# Varying a minibinder against a Slackia protein

The target was the nitrous oxide-stimulated promoter from Slackia, or possibly one domain of it: MVDHEKRSENSVDKTVERTYERLGKRIRDRFSDKAVARDIVTLGGMTEIYCADHHDPSERVPFESEATKAGVYPTRKIPSLCPSCAAHLRYGETRRALCRREPRPSCKTCANHCYEPEEAAWQRMAMAYAGPRALFRGHAIEAVRHLIQTRLR

The starting design was a 70-residue minibinder: SEEDKKMFKKLAMARLSELLELKSLAEQRIQEADDEGNEEAKKYFEGLKEIVIDMILTVINKYNIWLDFN

Co-folded model of the target and the binder:
Amino acid sequence: MVDHEKRSENSVDKTVERTYERLGKRIRDRFSDKAVARDIVTLGGMTEIYCADHHDPSERVPFESEATKAGVYPTRKIPSLCPSCAAHLRYGETRRALCRREPRPSCKTCANHCYEPEEAAWQRMAMAYAGPRALFRGHAIEAVRHLIQTRLR
Amino acid sequence: SEEDKKMFKKLAMARLSELLELKSLAEQRIQEADDEGNEEAKKYFEGLKEIVIDMILTVINKYNIWLDFN
């Protein structure tokens, strides 16, 4: 049986490559938009949560993309991903960068349906896993609460 | 599922409620410092308020990213 994740990885990266050939300037120009950059970094962190729990640590390497080269990710927030998850993240980066809708609708209800059906399914699966787990990783809130409540003169 | 969506929304709203409370507390500390003429304390709590605002935006982003696919 052919490895479905490996075939999907190759097809996804080819789609990303073609997208950059056609629209690379538009995509890269969007990397300086703070809302776009924040969403990309958030997507990267959630993708890492999924990847770390499902894929072999020996296959996970520091992520590379046009966005990492442009400095979109703070160094400490660059995810470590297997090749398959990395391809999915590169794809998601292009789609977020190209989206100019304001107010930005949920991709699920969006009439444009800019994610290909198989990629939308993958993202739904991965984000359903990662979303709740990402919300529980907020130890900084208690530290900030303590600082605000402490009297300082 | 609709149950998962309802649960995730509840979790995000609870976290947001905590952060809004912290933003209000930081605003109170800023006002107290301003009333005392303590510019150093005022700047300190303004910095903490900005951190809380960034946390709020992060929760909203996580919720919106999840909602994009669910």

The binder laid two helices across a mostly helical site. On the target, a largely hydrophobic stretch ran from Met127 through Leu135 and Ile141 to Ile148, while Arg38, Asp39 and Thr42 formed a polar patch beside Met46. None of these binders was made or tested, so all structures and binding effects are predictions. Each trial mutated the current lead, initially the starting design.

Trial 1. L19Y/L57D left predicted affinity about the same. In the binder's first helix, Tyr19 rested against the target's Ile141 as leucine had. In the second, Asp57 engaged the target's Arg38 more closely than Leu57, but the salt bridge from binder Glu18 to target Arg145 disappeared. Gains and losses may have cancelled, and neither mutation was kept.

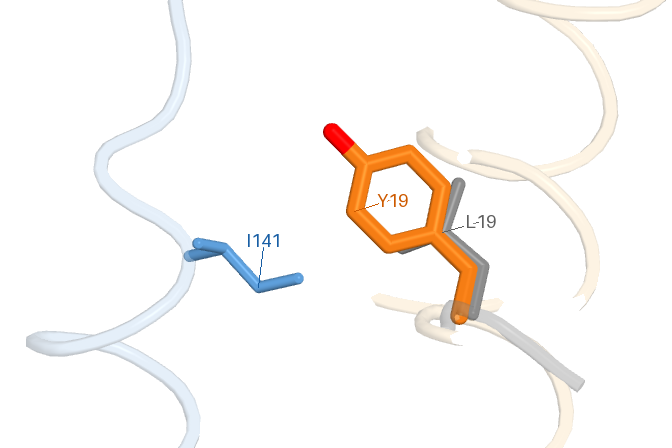
L19Y beside the target's Ile141, with the old side chain in gray, the new one in orange and target residues in blue. Dashes in these pictures mark polar contacts in a single prediction; the discussion ignores those that don't recur across predictions.

Trial 2. I65Q/F69H gave a poorer predicted binder and was dropped. Near the end of the second helix, Ile65 had contacted the target's Asp39, Thr42 and Met46, and Phe69 its Tyr115, Gln123 and Met127. The variant could not be placed reliably. More polar side chains probably weakened this packing, though the two effects cannot be separated.

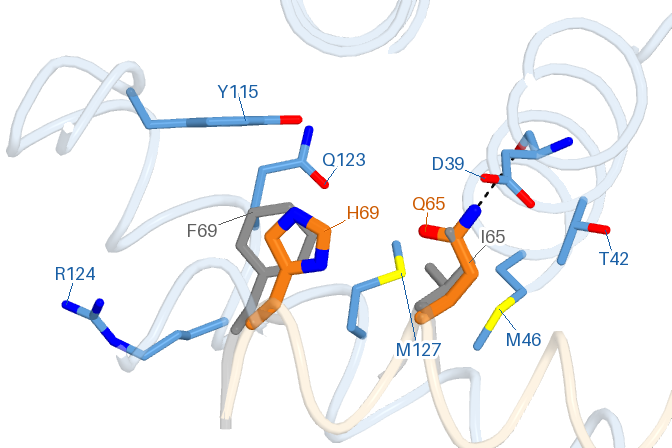
I65Q/F69H with target residues including Thr42, Met46, Tyr115 and Met127.

Trial 3. L25Q made little difference to the modelled interface. Leu25, in the first helix, had only grazed the target's Ile148 and Gln149, whereas glutamine hydrogen-bonded to Gln149. Polar contacts with the target's Arg104 and Ser106 were lost elsewhere, and the current lead stood.

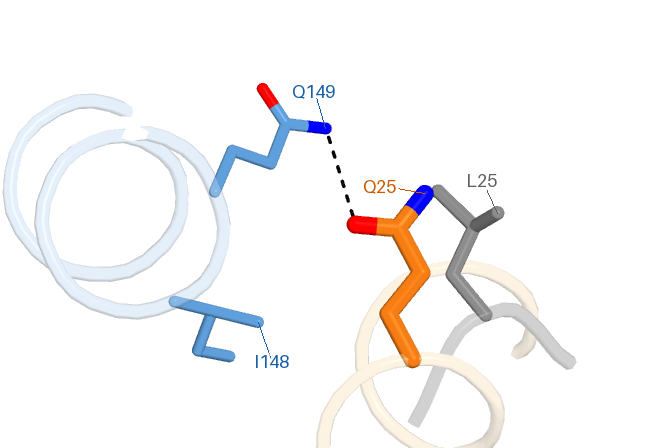
L25Q near the target's Ile148 and Gln149.

Trial 4. With N61S, predicted affinity rose sharply. Asn61, in the second helix, had simply leaned on the target's Arg38. Serine kept that contact, packed against the target's Thr42 and hydrogen-bonded to both Asp39 and Thr42, while binder Ile65 reached target Leu43. A small hydroxyl group seemed to fit this polar patch better than the longer amide. The variant became the current lead.

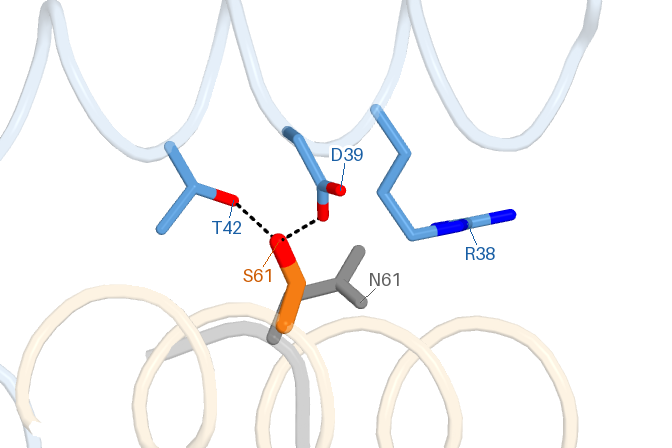
N61S with the target's Arg38, Asp39 and Thr42.

Trial 5. F69N was computed to be unfavorable and was discarded. Asn69 still touched the target's Gln123, Arg124 and Met127, but no longer reached Tyr115 as phenylalanine had. Together with trial 2, this suggested that the position benefits from a large hydrophobic ring.

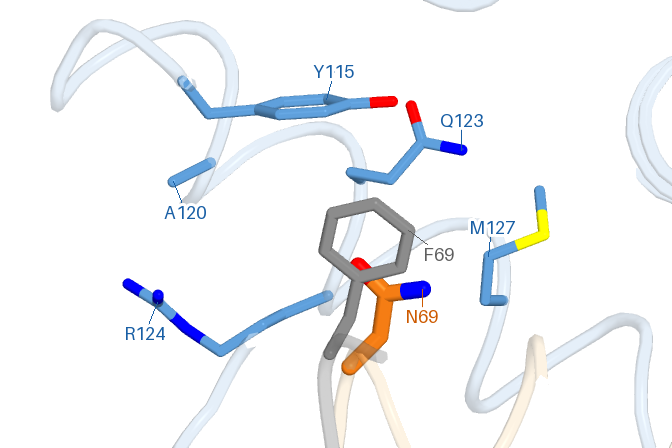
F69N among the target's Tyr115, Gln123, Arg124 and Met127.

Trial 6. After F45R/L48M, the modelled interface deteriorated badly, and the pair was rejected. Both original second-helix residues had lain against the target's Ile148, with Leu48 also meeting its Leu147. No dependable binding arrangement emerged for the variant. A charge on that hydrophobic surface was a plausible cause, but this trial alone could not assign blame.

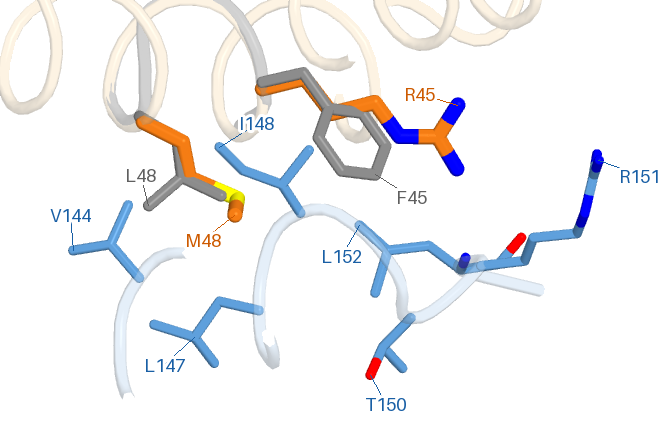
F45R/L48M laid onto the earlier design's pose, near the target's Leu147, Ile148 and Arg151.

Trial 7. W66Y/N70Q produced a better predicted binder. Trp66 in the second helix and Asn70 in the terminal loop had only brushed the target. Tyr66 settled against the target's Pro132, while Gln70 met its Ala128 and hydrogen-bonded to the backbone of its Arg124. Gln70's own backbone bonded to target Lys108. The smaller ring, the longer amide or both may have improved the fit, and both were carried forward.

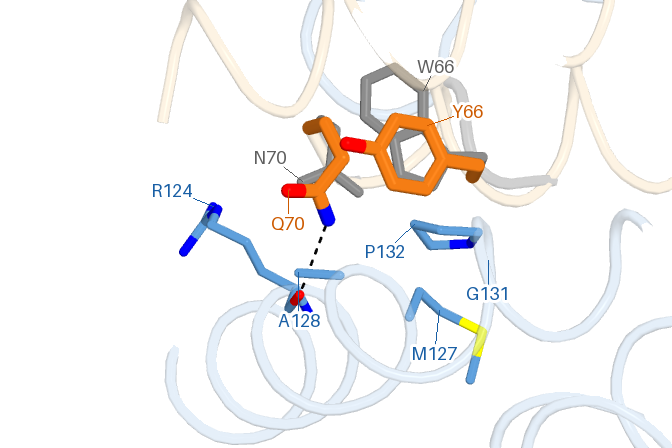
W66Y/N70Q with the target's Arg124, Ala128 and Pro132.

Trial 8. L22F caused a steep fall in predicted affinity and was not kept. Leu22, in the first helix, had packed against the target's Arg145, and the variant had no trustworthy placement. Since both side chains are hydrophobic, the bulk or shape of the ring was the likelier problem.

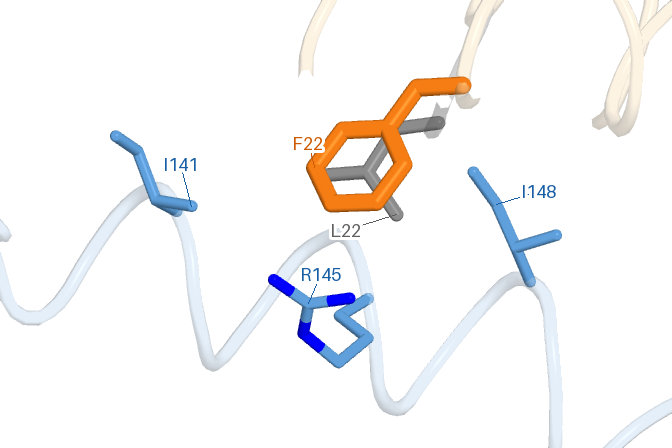
L22F superimposed on the earlier design's pose, with the target's Ile141, Arg145 and Ile148.

Trial 9. L11V/F45D was computed to be strongly unfavorable and was set aside. Leu11, in the first helix, had just skimmed the target's Leu135, whereas Phe45 had pressed against its Ile148 and Arg151. The new contacts were too uncertain to read. Opposite charges at position 45 had now both accompanied large losses, pointing to the missing hydrophobic ring, although neither was tried alone.

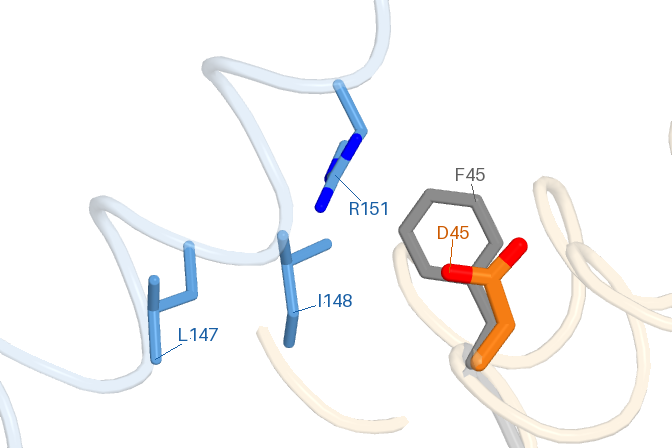
F45D laid onto the earlier design's pose, beside the target's Leu147, Ile148 and Arg151.

Trial 10. L57K had no clear effect on predicted affinity. Lysine preserved leucine's packing against the target's Arg38 but brought a positive charge close to it. The flexible side chain may have softened any repulsion. Leu57 stayed.

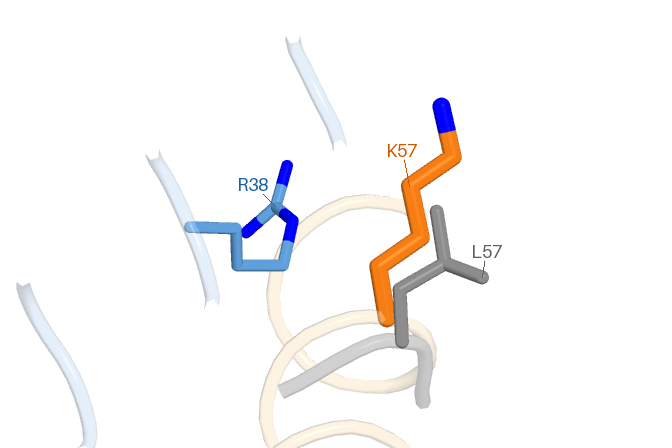
L57K next to the target's Arg38.

Trial 11. With K5I/K62I, predicted affinity increased. Lys5, in the first helix, had sat near the target's like-charged Lys108, while Ile5 made no lasting contact. In the second helix, Ile62 gave up lysine's hydrogen bond to the backbone of target Ala134, but still packed against the target's Thr42 and Ala134 and added Met46, Gly131 and Leu135. Less repulsion, broader hydrophobic packing or both could explain the gain. The pair joined the current lead.

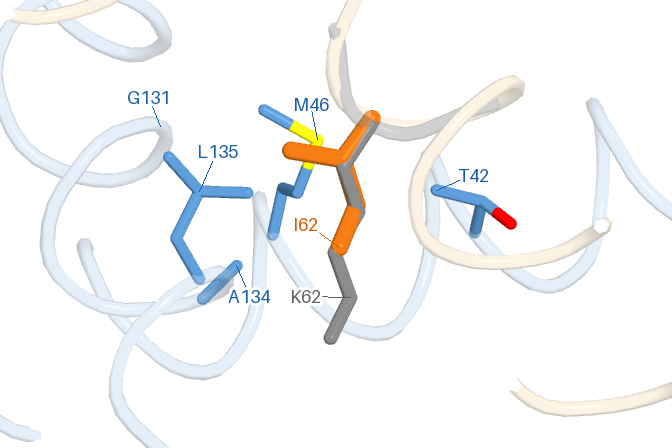
K62I among the target's Thr42, Met46, Gly131, Ala134 and Leu135.

Trial 12. A41Y was computed to be neutral and was not adopted. Ala41, in the second helix, had been at the limit of contact with the target's Leu152. Tyrosine found no stable partner, so its extra surface apparently went unused.

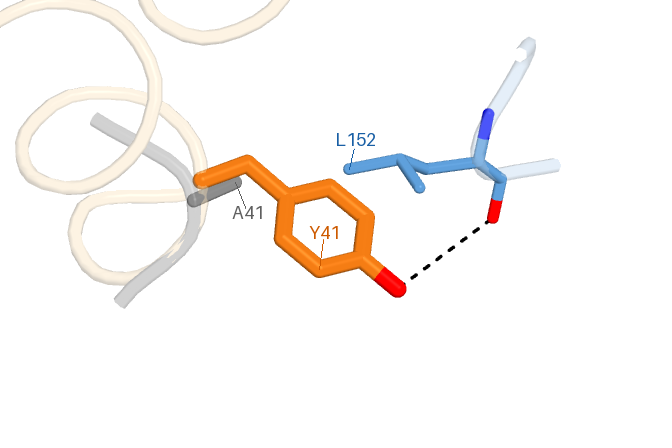
A41Y and the target's Leu152.

Trial 13. Under R15K/Q70V, predicted affinity held roughly steady. In the first helix, Arg15 had hydrogen-bonded to the backbone of target Leu135 and rested on target Ile141, both of which lysine scarcely reached. Val70 exchanged the hydrogen bond to the target's Arg124 for packing against its Met127, keeping the Ala128 contact. Neither bond appeared essential, but the current lead was retained.

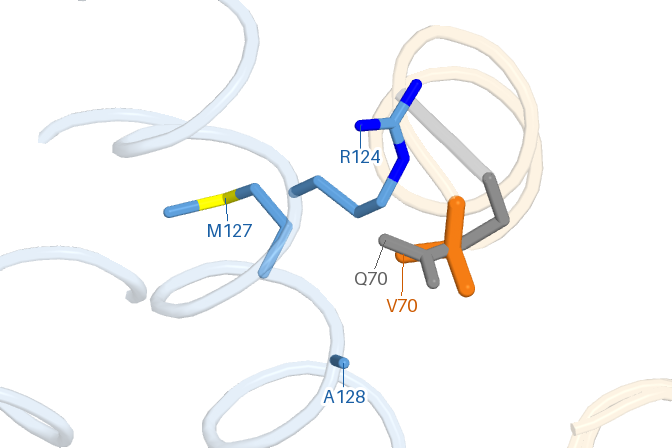
Q70V with the target's Arg124, Met127 and Ala128.

Trial 14. E18K/L19I yielded a comparable predicted binder and was not taken forward. Replacing Glu18 in the first helix removed a like-charge pairing with the target's Glu142, but lysine formed no salt bridge in return. Ile19 met target Ile141 as leucine had. The repulsion had probably cost little.

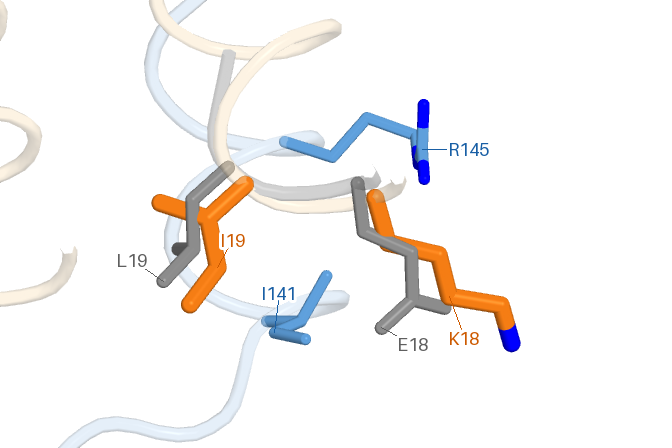
E18K/L19I near the target's Ile141 and Arg145.

Trial 15. L19N/L48M left the modelled interface about as good as before, and the current lead stayed. Asn19 largely lost contact with the target's Ile141, while Met48 covered its Leu147 and Ile148 like leucine. This tolerance of methionine made F45R the likelier cause of the loss in trial 6.

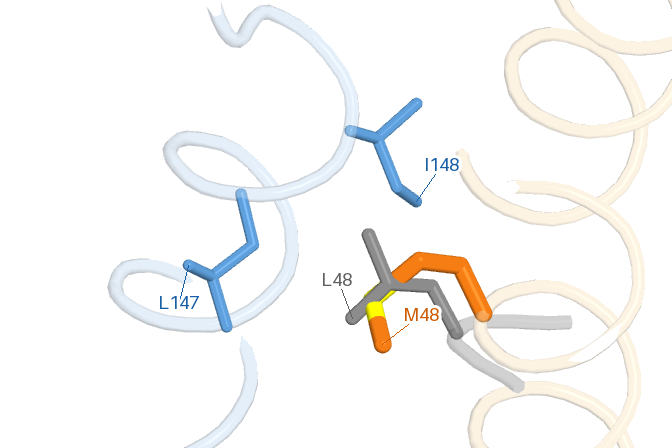
L48M beside the target's Leu147 and Ile148.

Trial 16. L48Y hardly shifted predicted affinity and was not kept. Tyrosine took over leucine's contacts with the target's Leu147 and Ile148, suggesting that the position had room for a ring but gained nothing from one.

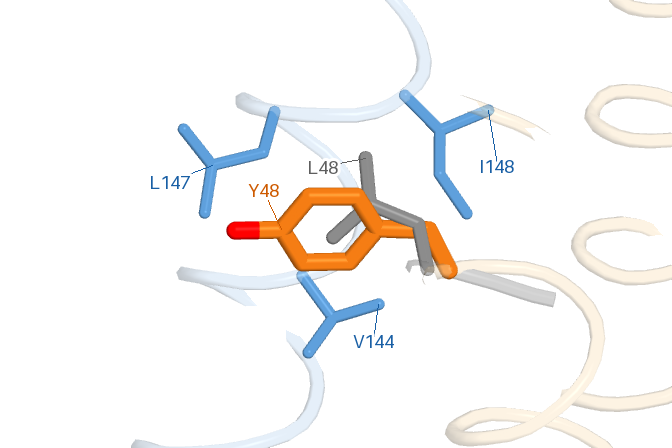
L48Y with the target's Val144, Leu147 and Ile148.

The best design came from trial 11 and carried K5I/N61S/K62I/W66Y/N70Q. It was a far better predicted binder than the start, with a confidently modelled interface: SEEDIKMFKKLAMARLSELLELKSLAEQRIQEADDEGNEEAKKYFEGLKEIVIDMILTVISIYNIYLDFQ

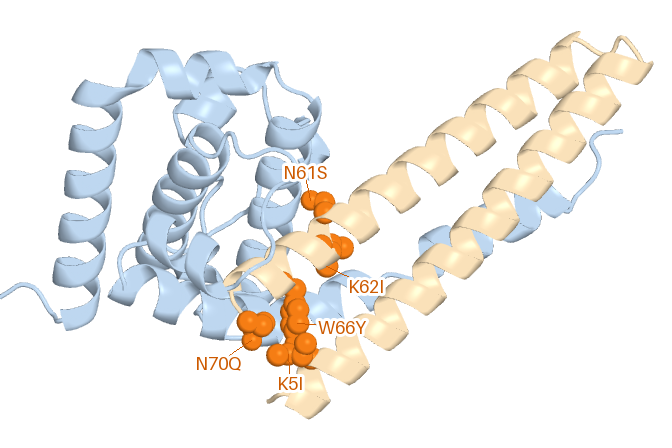
The final complex, with the target in pale blue, the binder in pale orange and side chains that differ from the start as orange spheres.

Against this target, the predictions favored a close fit at the end of the binder's second helix. That meant a small hydrogen-bonding serine at 61, facing the target's Asp39 and Thr42, and a hydrophobic ring at 69, reaching its Tyr115. Paired mutations gave less direct support for isoleucines at 62 and 65 near the target's Met46, tyrosine at 66 and an uncharged residue at 5. Position 70 accepted glutamine or valine.

At the other end of the site, the predictions favored leucine at binder position 22, against the target's Arg145, and probably phenylalanine at 45, over its Ile148. Binder position 48 tolerated leucine, methionine or tyrosine, and the mutations tried at 15, 18, 19, 25, 41 and 57 mattered little. The changes to avoid, by these predictions, were a bulky ring at 22, a charge at 45 and more polar side chains at 69 and possibly 65.